The target is the divalent-cation tolerance protein CutA from Escherichia coli.

Target sequence: MLDEKSSNTASVVVLCTAPDEATAQDLAAKVLAEKLAACATLIPGATSLYYWEGKLEQEYEVQMILKTTVSHQQALLECLKSHHPYQTPELLVLPVTHGDTDYLSWLNASLR

Starting nanobody sequence: EVQLVESGGGLVQPGGSLRLSCAASGFTFSSYFMSWVRQAPGKGLEWIGRIIRGGTAYYNPSLKSLVTISRDNSKNTLYLQMNSLRAEDTATYYCARTKKDHLRHPDSIRGLDYWGQGTTVTVSS

Every structure described here, and every gain, loss or lack of change in affinity, is a computational estimate rather than a measurement.

The first mutant has lysine in place of Leu103, a residue in the nanobody's CDR3 loop that rests against the target's Thr88. Predicted affinity rises, and this mutant becomes the incumbent, the design on which further changes are made. The lysine forms a salt bridge with CutA's Glu61, hydrogen-bonds to Thr17, lies against Tyr86 and pairs its backbone with those of Gln87 and Thr88. A long side chain with a positive tip probably reaches polar partners that leucine cannot use.

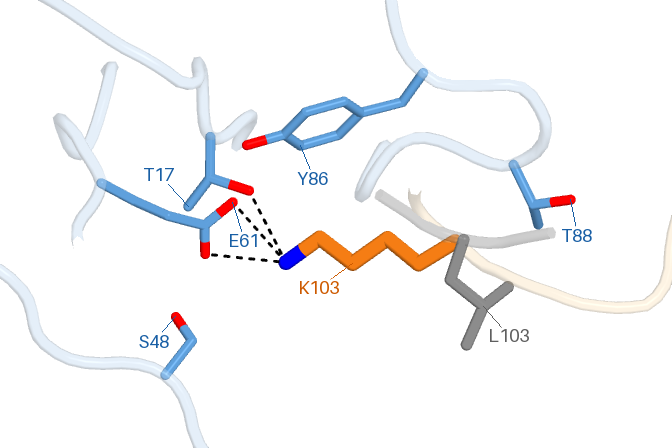
Lysine (orange) in place of Leu103 (gray), with target residues including Thr17, Glu61 and Tyr86 in blue. Throughout, dashed lines are the polar contacts of just the one model drawn; some don't hold up in repeat predictions, and the text doesn't count them.

The next mutant puts asparagine in place of both Lys99 and His102 in CDR3. The lysine forms a salt bridge with CutA's Glu53, and the histidine touches its Tyr50 and Trp52. The result is expected to be a stronger binder, and both changes are kept. Asn99 only grazes the target's Gln87, while Asn102 meets Trp52 and adds a backbone hydrogen bond to Thr88. That bond may help offset the lost salt bridge, but neither change can be credited alone.

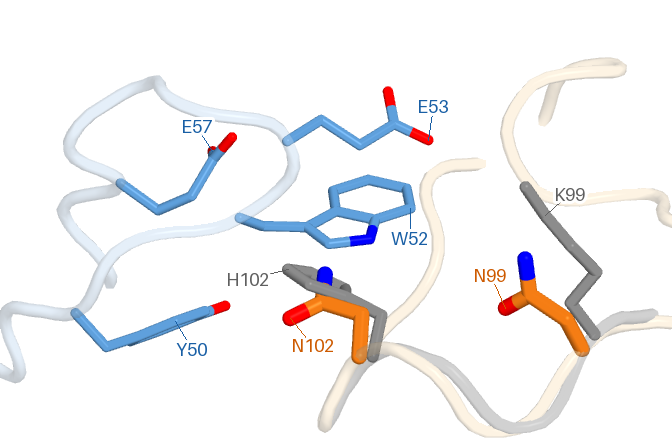
Asparagines in place of Lys99 and His102, with target Tyr50, Trp52 and Glu53.

Glycine is tried in place of Lys103, which now contacts CutA's Tyr50 as well as Tyr86, Glu61 and the backbone of Gln87 and Thr88. Predicted affinity falls sharply. Glycine merely brushes the target's Tyr50 and Trp52, and both the salt bridge and the backbone pairing disappear, suggesting that the lysine side chain also holds the loop in position.

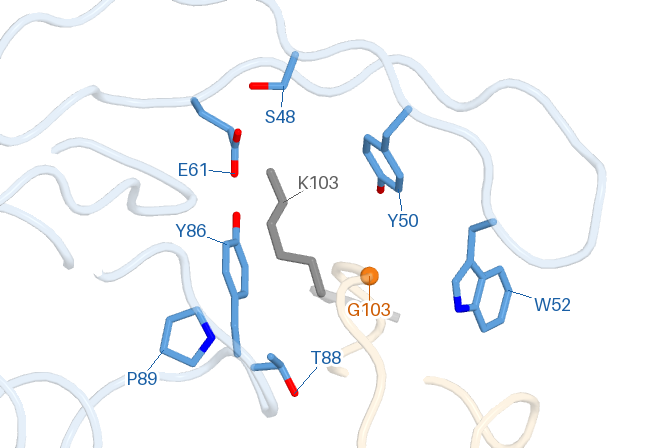
Glycine in place of Lys103, with target Tyr50, Trp52, Glu61 and Tyr86.

Threonine in place of Ser31 in CDR1 comes with leucine in place of Arg110 in CDR3. The serine hardly reaches CutA's Gln87, whereas the arginine lies against Trp52 and forms salt bridges with Glu53 and Glu57. This mutant is expected to be a much weaker binder, and it cannot be placed reliably on the target. Losing the salt bridges is a plausible cause, though the changes are not tested separately.

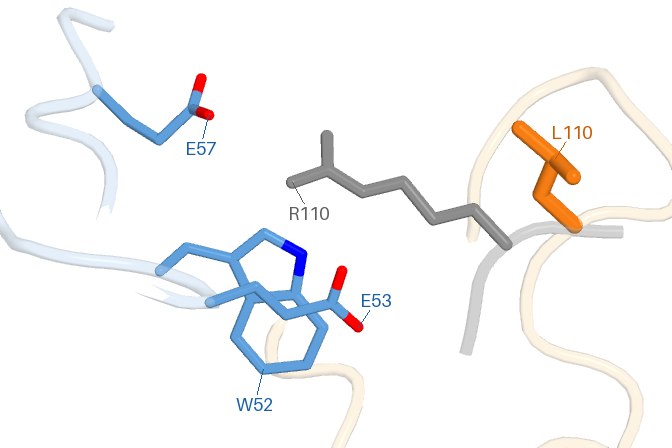
Leucine in place of Arg110, with target Trp52, Glu53 and Glu57.

In CDR2, aspartate goes in place of Arg53, which leans on CutA's Lys81 and hydrogen-bonds to the backbone of Lys81, Tyr86 and Gln87. Predicted affinity falls a long way, with no dependable model of the complex. Aspartate is short and its side chain cannot donate hydrogen bonds to backbone carbonyls, which may explain the loss.

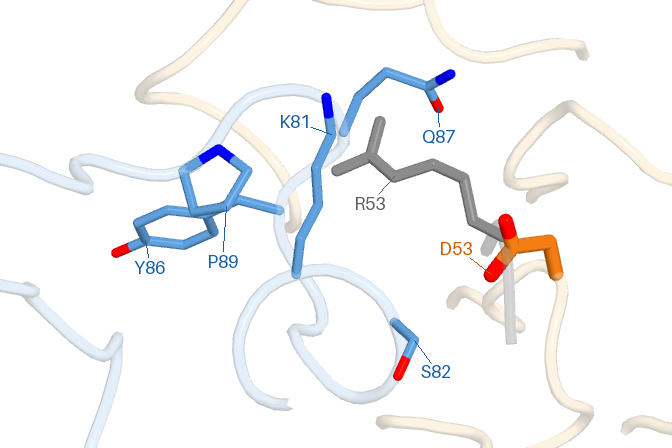
Aspartate in place of Arg53, with target Lys81, Tyr86 and Gln87.

Another mutant has asparagine in place of Arg104, a CDR3 residue that pairs with the target's Glu59 and touches Tyr86. A far weaker binder is expected. Its binding geometry is uncertain, but asparagine presumably lacks both the reach and the charge to engage the glutamate.

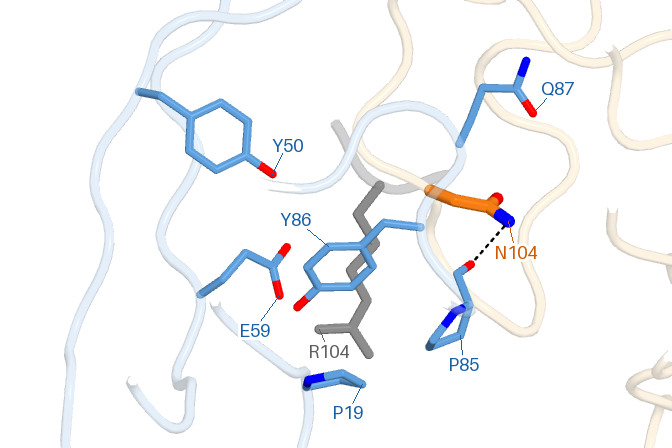
Asparagine in place of Arg104, with target Glu59 and Tyr86.

Two CDR3 neighbours change together, with threonine in place of Lys100 and tyrosine in place of Asp101. The lysine sits against CutA's Gln87, and the aspartate skims Trp52. Predicted affinity falls steeply. No trustworthy arrangement of the two proteins emerges, so contacts cannot show which change is responsible.

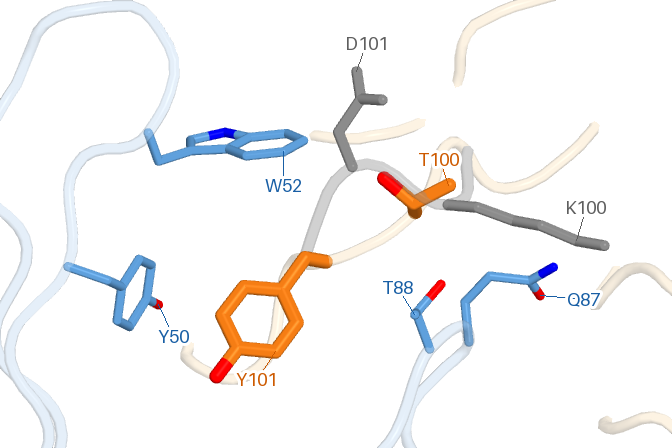
Threonine and tyrosine in place of Lys100 and Asp101, with the old binder overlaid on the new pose near target Trp52 and Gln87.

At the base of CDR3, serine stands in place of Thr98, which has only glancing contact with the target's Gln87. The mutant is expected to be a weaker binder. Serine keeps that light touch, while the nanobody's Arg53 and Lys100 now lie close to the like charge of CutA's Lys81, and Arg53 loses its bond to the target's Tyr86 backbone. The threonine may therefore matter indirectly, by supporting the loops.

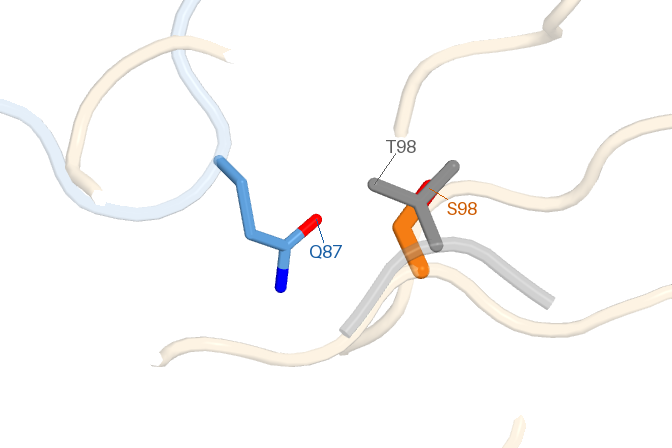
Serine in place of Thr98, with target Gln87.

Phenylalanine is then put in place of Asn102, which touches CutA's Trp52 and bonds through its backbone to Thr88. There is a large fall in predicted affinity. The ring still meets Trp52, but nanobody positions 102 and 103 both lose their backbone bonds to Thr88, although Lys100 gains one. Extra bulk seems to push the loop out of register.

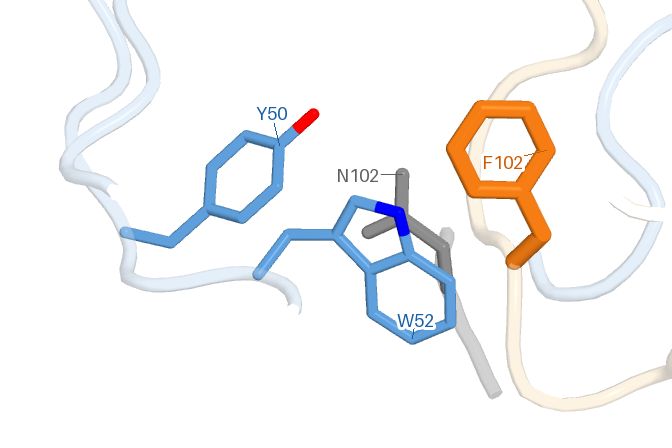
Phenylalanine in place of Asn102, with target Tyr50 and Trp52.

The following mutant carries proline in place of Lys103, the partner of CutA's Glu61, Tyr50, Tyr86, Gln87 and Thr88. It is expected to be a much weaker binder. Of those contacts only Tyr50 remains, and the nanobody's Arg104 loses its salt bridge to the target's Glu59. Proline has neither a charge nor a backbone NH, and both probably count here.

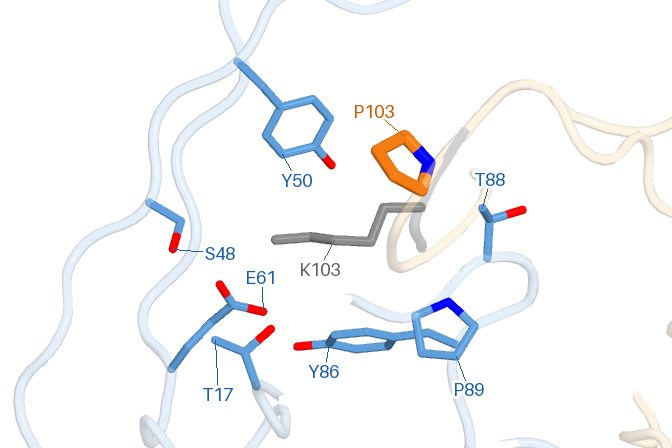
Proline in place of Lys103, with target Tyr50, Glu61, Tyr86 and Thr88.

Tyrosine is tested in place of Arg104, which contacts the target's Glu59 and Tyr86. Predicted affinity falls heavily, and the way this mutant would dock is unresolved. Since a large neutral residue fares poorly just as a small one does, the missing positive charge is a likely cause.

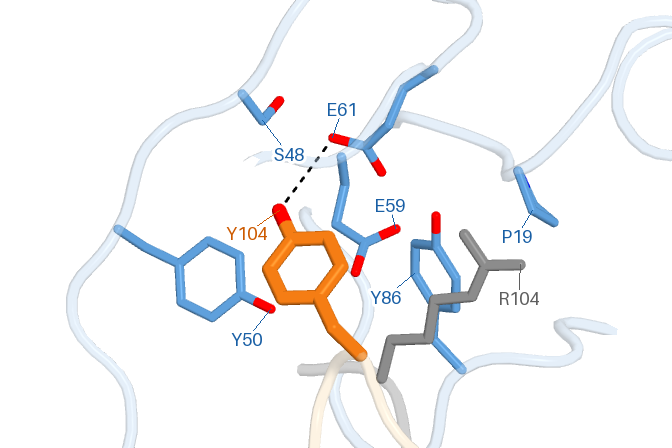
Tyrosine in place of Arg104, with target Glu59, Glu61 and Tyr86.

Leucine in place of Ile52 in CDR2 is combined with phenylalanine in place of Asn102. The isoleucine nestles against CutA's His83 and Pro85, while the asparagine contacts Trp52 and Thr88. The expected result is a far weaker binder, with no well-defined complex. Phenylalanine alone already does badly, so little can be learned about the leucine.

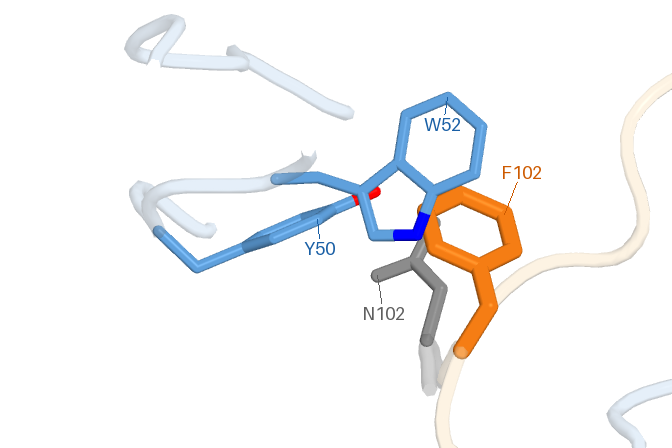
Phenylalanine in place of Asn102 in the double mutant, with target Tyr50 and Trp52.

Glycine is tried in place of Asn102, the residue lying against CutA's Trp52 and bonded to Thr88. Predicted affinity rises, making this the new incumbent. Glycine gives up the Trp52 contact but keeps the backbone bond to Thr88, and the nanobody's Lys100 gains one to the same residue. Taken with the phenylalanine result, this suggests that position 102 works through its backbone, which settles more easily with less bulk attached.

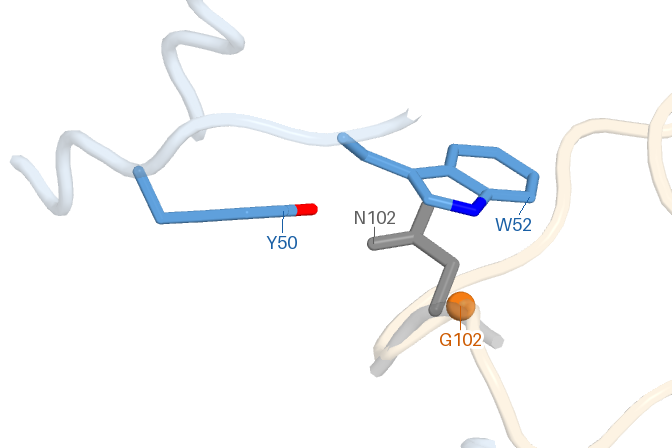
Glycine in place of Asn102, with target Tyr50 and Trp52.

On this incumbent, isoleucine goes in place of Lys103, which retains its salt bridge to CutA's Glu61, its two tyrosine contacts and its backbone pairing. Predicted affinity falls greatly, and the modelled complex is too uncertain to interpret. Like the original leucine, isoleucine offers only hydrocarbon where a charge appears to be preferred.

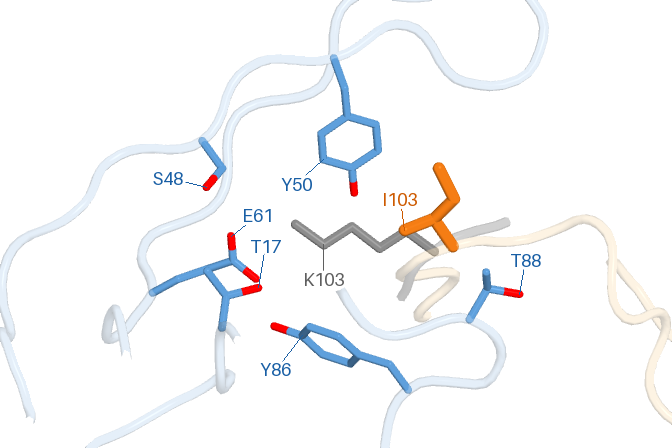
Isoleucine in place of Lys103, with target Tyr50, Glu61 and Tyr86.

Proline in place of Lys103 returns, now beside Gly102, with the same lysine contacts at stake. This mutant is expected to be a far weaker binder. Proline rests on the target's Tyr50 and Trp52, and Gly102 loses its bond to CutA's Thr88. The nanobody's Arg104 switches from the target's Glu59 to Glu61, apparently without making up for the lysine.

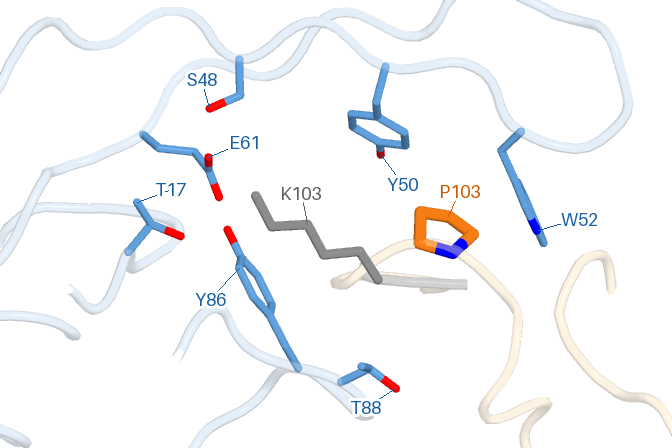
Proline in place of Lys103, with target Tyr50, Trp52 and Glu61.

Proline in place of Lys103 is also paired with lysine in place of Arg104. The outgoing residues form salt bridges with CutA's Glu61 and Glu59 respectively, and the arginine touches Pro19 and Tyr86. Predicted affinity falls sharply. Pro103 contacts the target's Tyr50 and Thr88 backbone, while Lys104 pairs with Glu61 and lies along Tyr50, Glu59 and Tyr86. One positive charge seems unable to do the work of two.

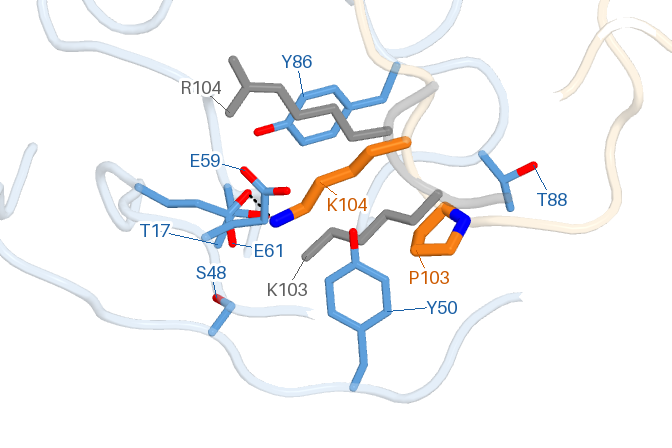
Proline and lysine in place of Lys103 and Arg104, with target Tyr50, Glu59 and Glu61.

In CDR2, methionine is put in place of Tyr58, which rests on the target's Pro85. A much weaker binder is expected. Methionine still touches Pro85, so the contacts do not explain the loss, though a flat aromatic ring may cover proline better than a flexible chain does.

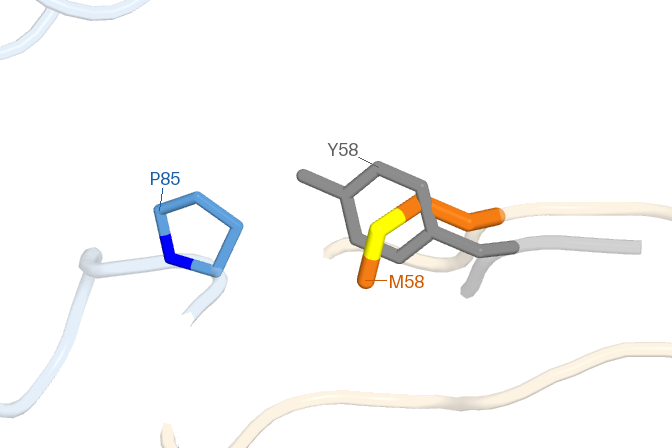
Methionine in place of Tyr58, with target Pro85.

The best design overall has asparagine in place of Lys99, glycine in place of His102 and lysine in place of Leu103. It is expected to be a much stronger binder than the starting nanobody, and its interface is modelled with moderate confidence.

Final sequence: EVQLVESGGGLVQPGGSLRLSCAASGFTFSSYFMSWVRQAPGKGLEWIGRIIRGGTAYYNPSLKSLVTISRDNSKNTLYLQMNSLRAEDTATYYCARTNKDGKRHPDSIRGLDYWGQGTTVTVSS

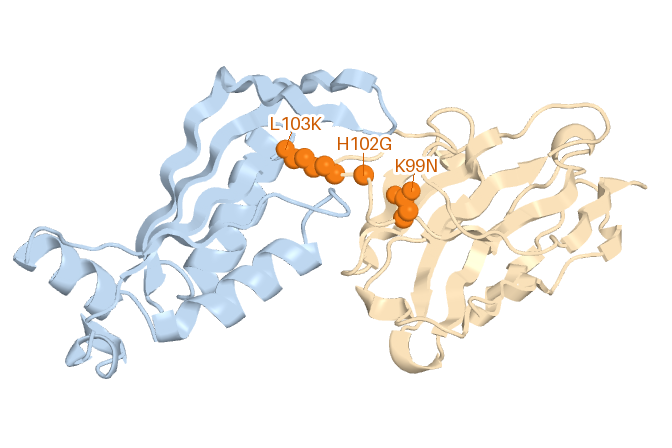
The final complex, with CutA in pale blue, the nanobody in pale orange and side chains that differ from the start as orange spheres.

Against CutA, the predictions favor long, positive CDR3 side chains facing the target's glutamates: Lys103 for Glu61, Arg104 for Glu59 and, on less direct evidence, Arg110 for Glu53 and Glu57. Not every salt bridge is needed, since the one made by the nanobody's Lys99 is absent from the best design. The predictions also favor backbone hydrogen bonds to the target's Gln87 and Thr88, with glycine at binder position 102 and threonine retained at 98. In CDR2, they prefer Arg53 to bond with the target's backbone and Tyr58 to cover its Pro85. The changes to avoid are neutral residues at binder positions 103 and 104, a bulky ring at 102, aspartate at 53 and methionine at 58.